The target is an AlpA family transcriptional regulator from Paraburkholderia.

Target sequence: MSASKQHKGLRVGCTAAKLGIGISSVWHRAKTEPDFPLPIKIGANTTIWIESELDEYIERQIAKTRGTAHAPISSKTGA

Starting antibody Fv: VH: EVQLVESGGGLVQPGGSLRLSCAASGFPFSFYAIHWVRQAPGKGLEWVAATIPFFDTKTYADSVKGRFTISADTSKNTAYLQMNSLRAEDTAVYYCARGSSTFRNTLFYWGQGTLVTVSS VL: DIQMTQSPSSLSASVGDRVTITCRASQSIDSFLAWYQQKPGKAPKLLIYSASDLESGVPSRFSGSRSGTDFTLTISSLQPEDFATYYCQQSLGPPTFGQGTKVEIK

Folding the sequences together gives this model.
Amino acid sequence: MSASKQHKGLRVGCTAAKLGIGISSVWHRAKTEPDFPLPIKIGANTTIWIESELDEYIERQIAKTRGTAHAPISSKTGA
Amino acid sequence: EVQLVESGGGLVQPGGSLRLSCAASGFPFSFYAIHWVRQAPGKGLEWVAATIPFFDTKTYADSVKGRFTISADTSKNTAYLQMNSLRAEDTAVYYCARGSSTFRNTLFYWGQGTLVTVSS
Amino acid sequence: DIQMTQSPSSLSASVGDRVTITCRASQSIDSFLAWYQQKPGKAPKLLIYSASDLESGVPSRFSGSRSGTDFTLTISSLQPEDFATYYCQQSLGPPTFGQGTKVEIK
């Protein structure tokens, strides 16, 4: 898999659609859940989530719910 | 590089107050969880407080609730721990630490610590 | 509150030994468990997060595992630089730490 470090940013609406939840739930989870990805600000009025981090979140939810032994791709710390 | 630098430690009498600072650099400050963790001499680690500046969240260990206040100034990329009504058992090295973009309560980066001594 | 019970409190081992340290959570914490190494006079350093994921730059002789609420840190072949105190920490809620395990070489 080439270019594993390509980043795609999703605004809150696309993030909500990707996760199958409401926009208010995206913000609530970002504020309160221990492993929900924190967003980044890329402009004065533009906040995005990194799609690969959202994908890893989904993988962790699958593993938690279905008990799969597959190790998800670990998120690297921000810098 | 990510850096966290604590300051403001020192000697204070019981009942006194002290404010610790955690100056942060190398990352977008407002979205990461910033934690304070302390360690009394010869003892283990004890979590004290945390904030996510963007959400203005503030959580505290029971041992410090009502006496300590965590805050952040995003214009200065600095978190603070205001410690009031200090007791001898608050004597410790106080560390500032940061979560990751995904795991907010896991401490990926640590400062060097600042010593607070509470004694008569 | 989620309490973490860590054992042993200390151990002595020789270079090359396999060392295991255990930590038990007082309730289910899923895989929200981290391990830290702390050397005298220094801040702790993250070794393992999410129970079994190795932090960048940490030697592969360190590994973590989970069985229910029991968690294990393993050092497969102890090295002289592994003299340190090790802490587990649950990261599901407001962090709580185990009391630590001091590993002494020789």

Every structure and outcome here comes from a model's prediction, not from an experiment.

Predicted binding with H:Phe103His + H:Arg104Pro worsens sharply. (H: and L: mark the antibody's heavy and light chains, each numbered sequentially; unprefixed residues are the target's.) H:Phe103 rests against Asp35 and Arg60, while H:Arg104 hydrogen-bonds to the backbone of Ala30, Lys31, Glu33, Pro34 and Phe36. Proline cannot donate such bonds, which may be why the variant has no reliable placement.

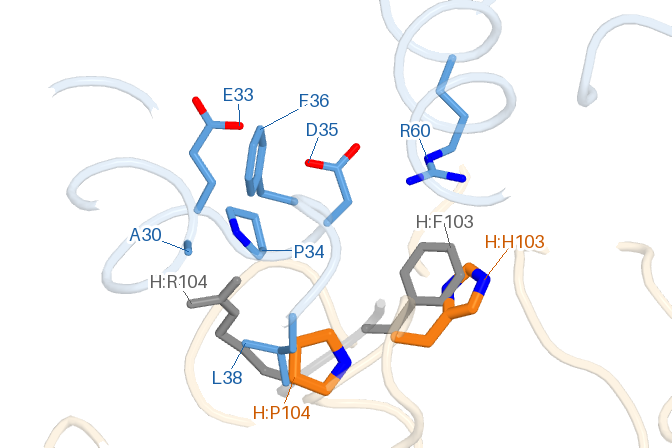
H:Arg104Pro and H:Phe103His near Pro34, Asp35 and Arg60, with old side chains gray, new ones orange and target residues blue. These views use one predicted model apiece and draw its polar contacts as dashes; the text counts only contacts that most of the models share.

H:Arg104Ile + L:Tyr49Asn versus the best design so far, still the starting one: a large predicted advantage to the starting design. L:Tyr49 only grazes Ser75, so suspicion falls on the arginine. Isoleucine's side chain offers the target backbone no hydrogen bonds, and again no convincing complex forms.

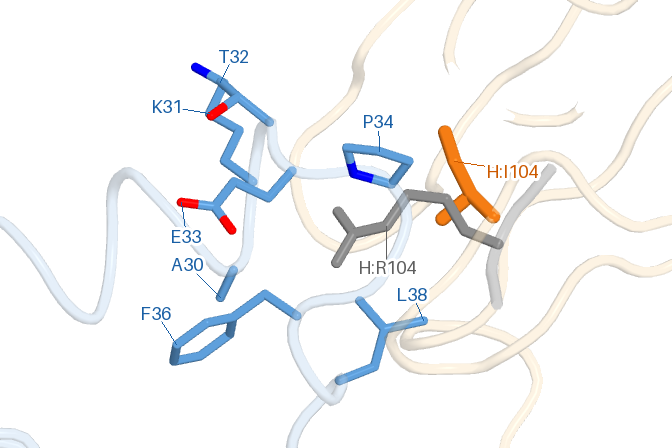
H:Arg104Ile laid onto the earlier design's pose, near Ala30, Glu33 and Phe36.

When H:Phe31Trp + H:Phe108Asn + L:Phe32Arg + L:Leu92Met is introduced, modelled binding is greatly weakened. The tryptophan trades Ile40 and Lys41 for Trp27 and Thr47. L:Arg32 forms a salt bridge with Asp35, but leaves Pro34 and brings positive charge close to Lys64. Hydrogen bonds from H:Ser101 to Glu53 and H:Arg104 to Lys31 also disappear, so no single culprit stands out.

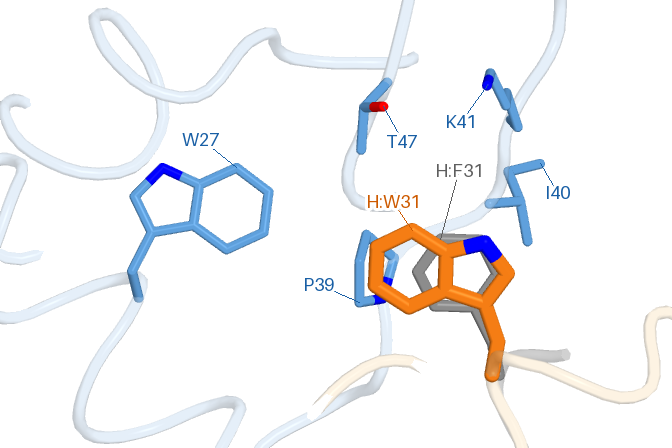
H:Phe31Trp beside Trp27, Pro39, Ile40, Lys41 and Thr47.

With H:Tyr32Asn + L:Leu92Ser in place, the target is predicted to be engaged about as well as before. Position H:32 gives up its packing on Gly78, L:92 still just brushes Pro34, and L:Asp30 gains a salt bridge with Lys64. Neither original side chain seems essential, but the starting design stays.

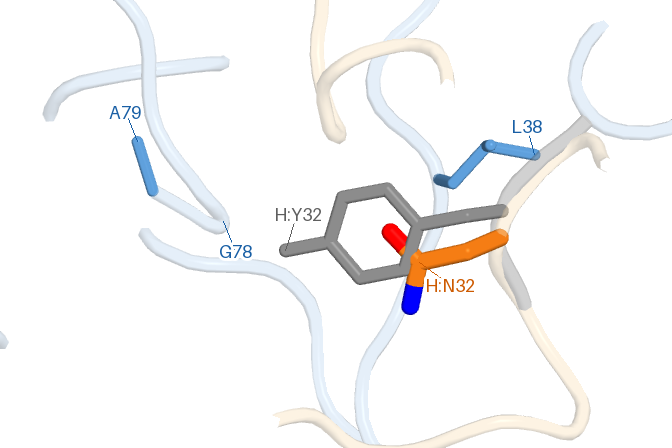
H:Tyr32Asn near Leu38, Gly78 and Ala79.

Computed binding with H:Tyr32Leu + H:Ser101Leu worsens. H:Leu32 makes no lasting contact. In CDR-H3, H:Leu101 keeps the backbone hydrogen bond to Leu38 and packs against Leu38 and Ile40, but loses serine's bond to Glu53. Hydrophobic contact may be poor compensation for leaving that acid without its partner.

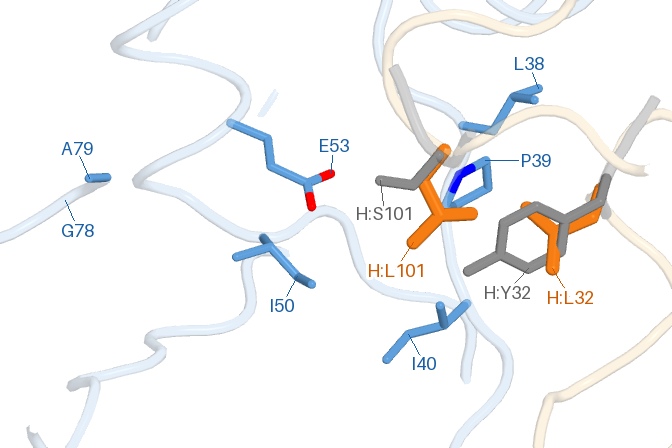
H:Ser101Leu and H:Tyr32Leu near Leu38, Ile40, Glu53 and Gly78.

H:Phe55Ser + L:Ser91Lys versus the best design so far: the prediction goes heavily against the variant. H:Phe55, in CDR-H2, lies against Trp27, Ala30 and Lys31 on a target helix, a surface serine is too small to cover. The lysine also adds bulk and charge near Pro34. Either could explain why the model cannot place this variant with confidence.

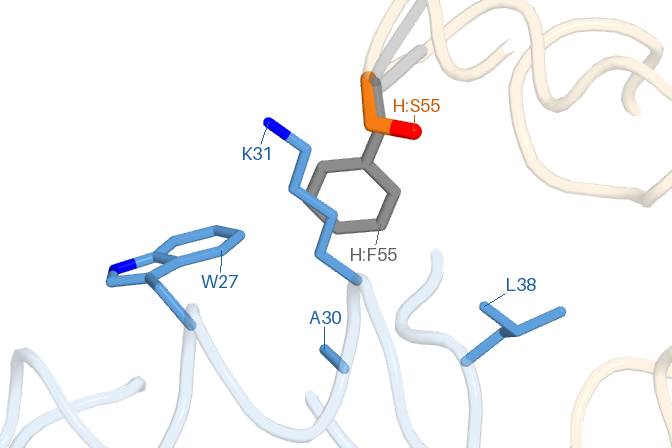
H:Phe55Ser laid onto the earlier design's pose, beside Trp27, Ala30 and Lys31.

When H:Phe31Tyr + H:Phe103His is introduced, predicted binding is improved, and both substitutions are carried forward. H:Tyr31 keeps Ile40 and Lys41 but releases Pro39, which H:Phe54 and H:Phe55 now pick up, while H:Ile52 meets Leu38. The histidine makes less contact than phenylalanine did, so the gain may come from CDR-H2 settling in. Its acceptance here also points to the proline as the first trial's problem.

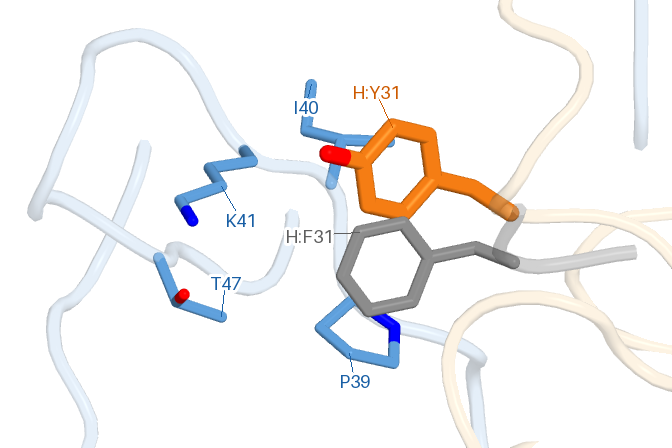
H:Phe31Tyr beside Pro39, Ile40 and Lys41.

With H:Tyr31Lys + H:Thr106Val in place, the target is engaged better in the model, making this the best design so far. Lysine's long hydrocarbon stem can stand in for a ring, and here it lies along Leu38, Pro39 and Ile40. H:Phe54 also reaches Thr47. Position H:106 has no stable contact either way, though an indirect contribution remains possible.

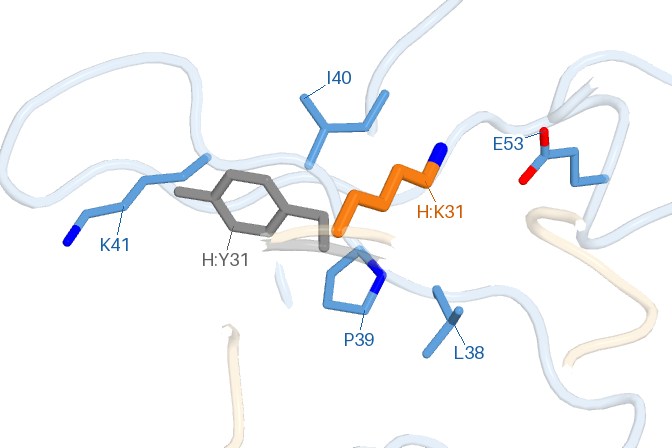
H:Tyr31Lys near Leu38, Pro39, Ile40 and Lys41.

Predicted binding with H:Pro28Asp + H:Ser101Arg + L:Asp30Glu + L:Leu92Lys improves, and all four are kept. H:Arg101 retains the backbone bond to Leu38 and adds another hydrogen bond there, packs against Leu38, Ile40 and Gly78, and forms a salt bridge with Glu53. It thus combines leucine's packing with serine's attention to the acid. H:Phe54 gains Ile40, while H:Lys31 and H:Ile52 give up some packing. L:Glu30 preserves a salt bridge with Lys64, and the other two substitutions make little or no contact. Arginine is the likeliest contributor, though it is not tested alone.

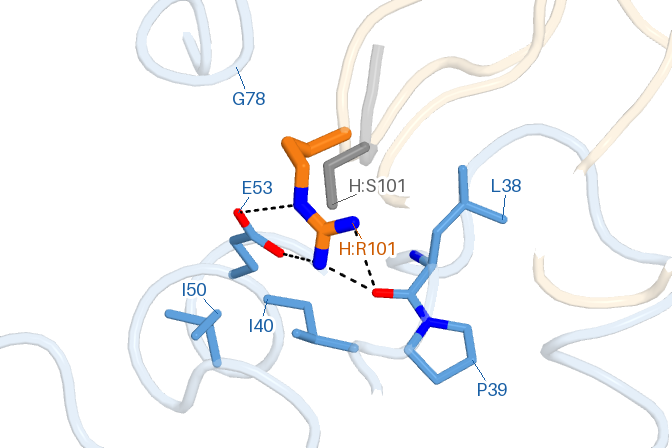
H:Ser101Arg among Leu38, Ile40, Glu53 and Gly78.

H:Phe55Leu + H:Arg101Lys + H:Arg104Glu + H:Phe108Leu versus the best design so far: a large computed disadvantage for the variant, which finds no dependable binding position. Glutamate at H:104 would put negative charge among backbone carbonyls that suit a hydrogen-bond donor. With H:55 and H:101 changing too, the blame cannot be divided.

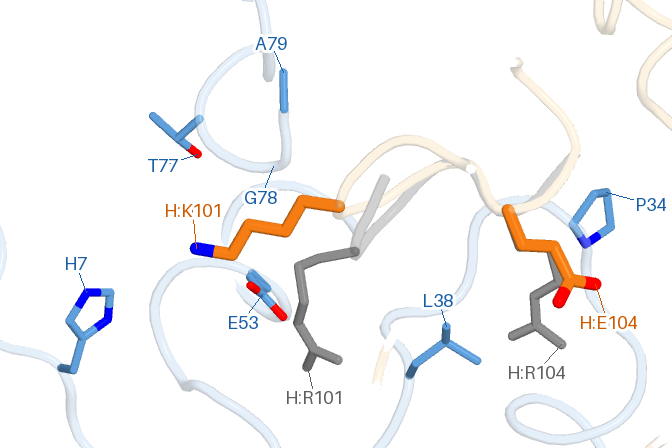
H:Arg104Glu and H:Arg101Lys laid onto the earlier design's pose, near Pro34, Leu38 and Glu53.

When H:Asn105Ile + H:Tyr109Arg is introduced, predicted binding is left essentially unchanged, and the pair is not kept. Isoleucine packs on Pro34, which asparagine only skims, while position H:109 loses a faint touch on Ala79. Both positions look peripheral.

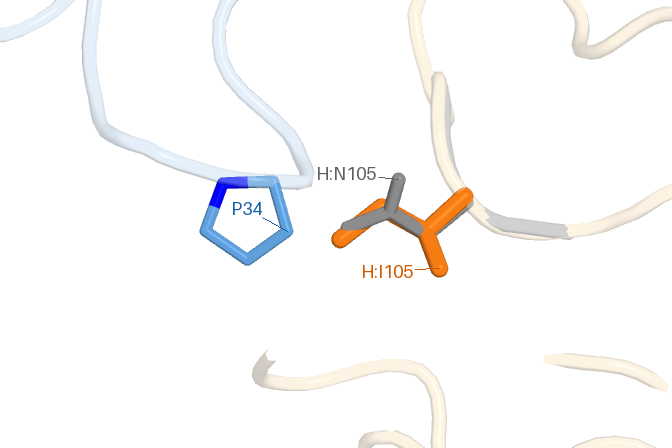
H:Asn105Ile next to Pro34.

With H:Ile52Val + H:Arg98Tyr + L:Phe32Leu + L:Tyr49Arg in place, modelled engagement is worse than with the best design so far. The two heavy-chain positions had little contact to lose, but the light chain gives up aromatic packing: L:Phe32 on Pro34 and Asp35, and L:Tyr49, by now, on Lys76. H:Arg104 also drops its bond to Lys31. Scattered new contacts, including H:His103 on Asp35, apparently fall short of compensating.

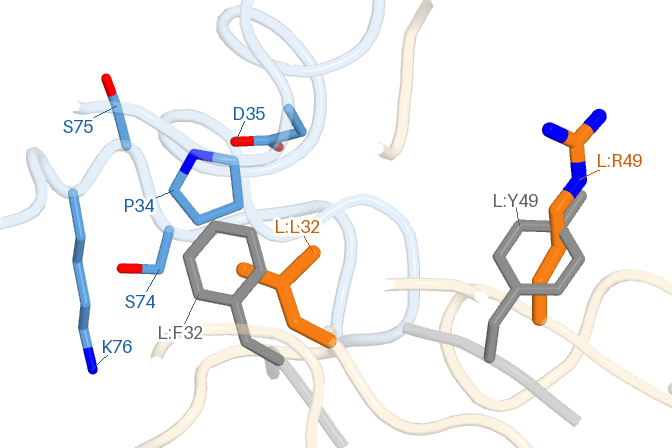
L:Phe32Leu and L:Tyr49Arg near Pro34, Asp35 and Lys76.

Computed binding with H:Phe54Gln + H:Arg101Phe worsens greatly. H:Phe54 spans Trp27, Pro39, Ile40, Lys41 and Thr47, whereas glutamine holds only Pro39. H:Phe101 still packs on Leu38 and Ile40 but cannot pair with Glu53. A broad hydrophobic contact and a salt bridge vanish together, and both probably matter.

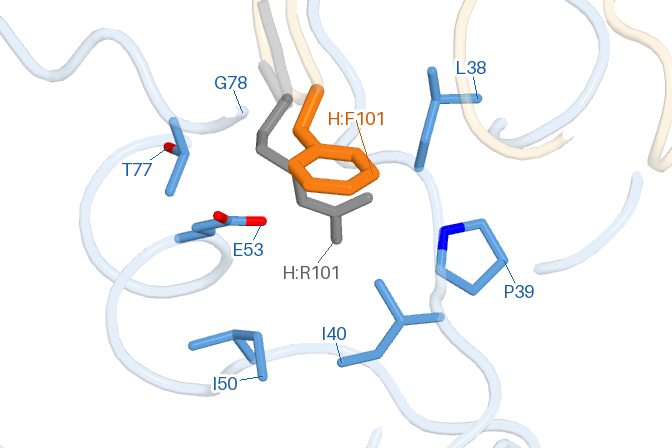
H:Arg101Phe beside Leu38, Ile40 and Glu53.

H:Thr102Arg + H:Arg104Lys versus the best design so far: the variant is predicted to bind less well. H:Arg102 gains a salt bridge with Glu56 but gives up threonine's packing on Pro37. H:Lys104 preserves most of arginine's backbone bonds, missing the one to Lys31. Positive charge seems to keep the arrangement largely intact, though lysine's single amino group may be an incomplete substitute for arginine's broad tip.

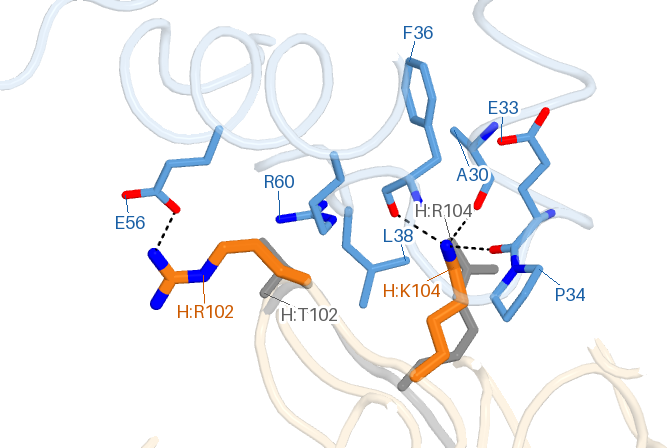
H:Arg104Lys and H:Thr102Arg near Ala30, Glu33, Phe36 and Glu56.

When H:Ser100Gln + H:Arg101Val + H:Arg104Trp + L:Leu54Lys is introduced, predicted binding is severely weakened, with no trustworthy pose. Positions H:100 and L:54 contribute little contact, so losing both arginines is the likely cause. Valine cannot pair with Glu53, and a bulky tryptophan cannot reproduce the fan of backbone bonds.

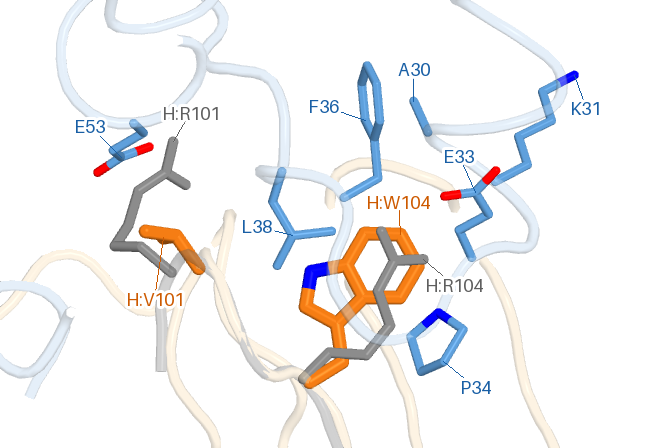
H:Arg104Trp and H:Arg101Val laid onto the earlier design's pose, near Glu33, Phe36, Leu38 and Glu53.

With H:Phe55Met + H:Phe108Tyr + L:Tyr49Leu + L:Ser91Leu in place, the target is engaged less well in the model. Methionine keeps Ala30, Lys31 and Pro39, but both it and H:Phe54 lose Trp27, suggesting that the ring at H:55 helps seat the loop. L:Leu49 touches Ser74 instead of Lys76, and H:Arg104 loses its bond to Lys31. The other two substitutions make only glancing contact.

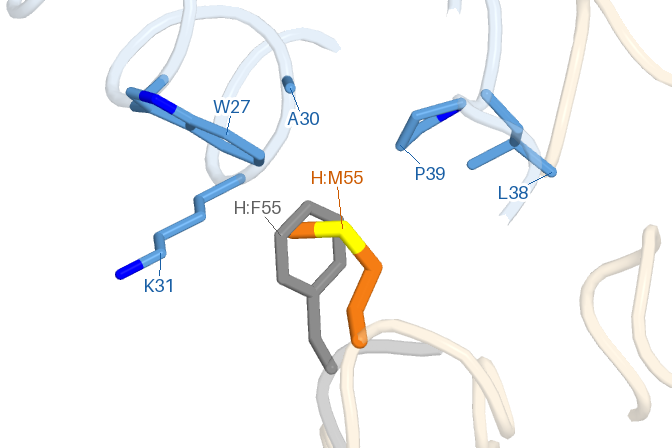
H:Phe55Met beside Trp27, Ala30, Lys31 and Pro39.

Predicted binding with H:Phe55Leu + H:Asp56Gly + H:Arg101Ser + L:Glu30Asp worsens sharply. Leucine holds only Lys31, H:Phe54 slips off Trp27 and Ile40, and H:Arg104 again loses its Lys31 bond. H:Ser101 still hydrogen-bonds to Glu53 but lacks arginine's charge and packing. L:Asp30 keeps the Lys64 salt bridge and H:56 stays out of contact, so H:55 and H:101 are the likelier causes.

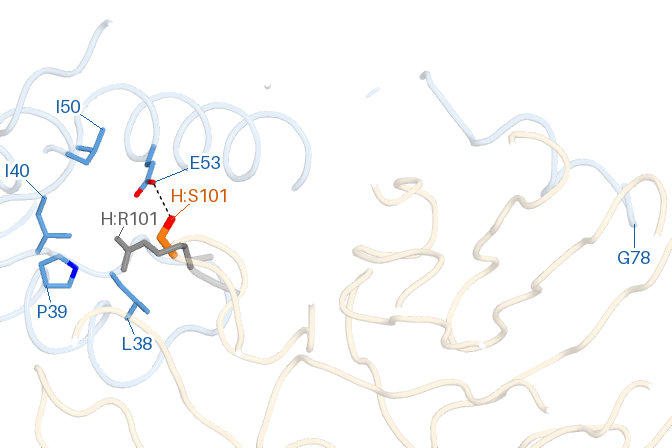
H:Arg101Ser near Leu38, Ile40 and Glu53.

The best design overall comes from the ninth trial and carries H:Pro28Asp + H:Phe31Lys + H:Ser101Arg + H:Phe103His + H:Thr106Val + L:Asp30Glu + L:Leu92Lys. It is predicted to bind far better than the starting design, with a confidently modelled interface.

Final sequence: VH: EVQLVESGGGLVQPGGSLRLSCAASGFDFSKYAIHWVRQAPGKGLEWVAATIPFFDTKTYADSVKGRFTISADTSKNTAYLQMNSLRAEDTAVYYCARGSRTHRNVLFYWGQGTLVTVSS VL: DIQMTQSPSSLSASVGDRVTITCRASQSIESFLAWYQQKPGKAPKLLIYSASDLESGVPSRFSGSRSGTDFTLTISSLQPEDFATYYCQQSKGPPTFGQGTKVEIK

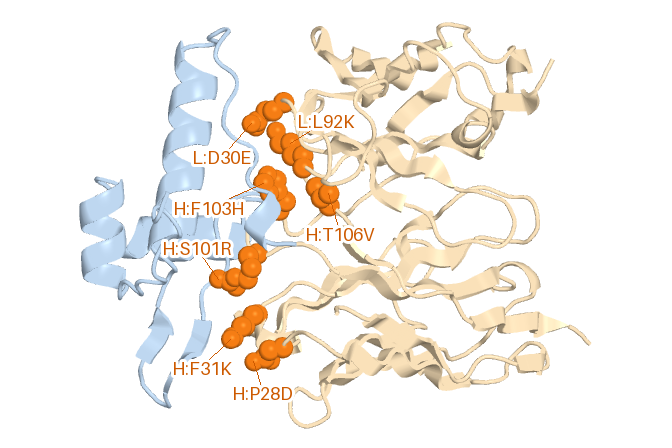
The whole final complex, with the target pale blue, the binder pale orange and side chains that differ from the start as orange spheres.

The predictions favor two arginines in CDR-H3: H:Arg104 to bond with the target backbone between Ala30 and Phe36, and H:Arg101 to pack along Leu38 and Ile40 while pairing with Glu53. They also favor phenylalanines at H:54 and H:55, covering Trp27, Pro39 and their neighbors. Supporting these are H:Lys31 on Ile40, H:Thr102 on Pro37, an acid at L:30 facing Lys64, and aromatic rings at L:32 and L:49 against Pro34 and Lys76.

Since substitutions always came in groups, the warnings rest on recurring patterns. Avoid replacing H:Arg104, especially with an uncharged or acidic residue, putting a purely hydrophobic side chain at H:101, or removing either CDR-H2 ring. Every variant that does so has weaker predicted binding, even when it gains packing or a salt bridge elsewhere.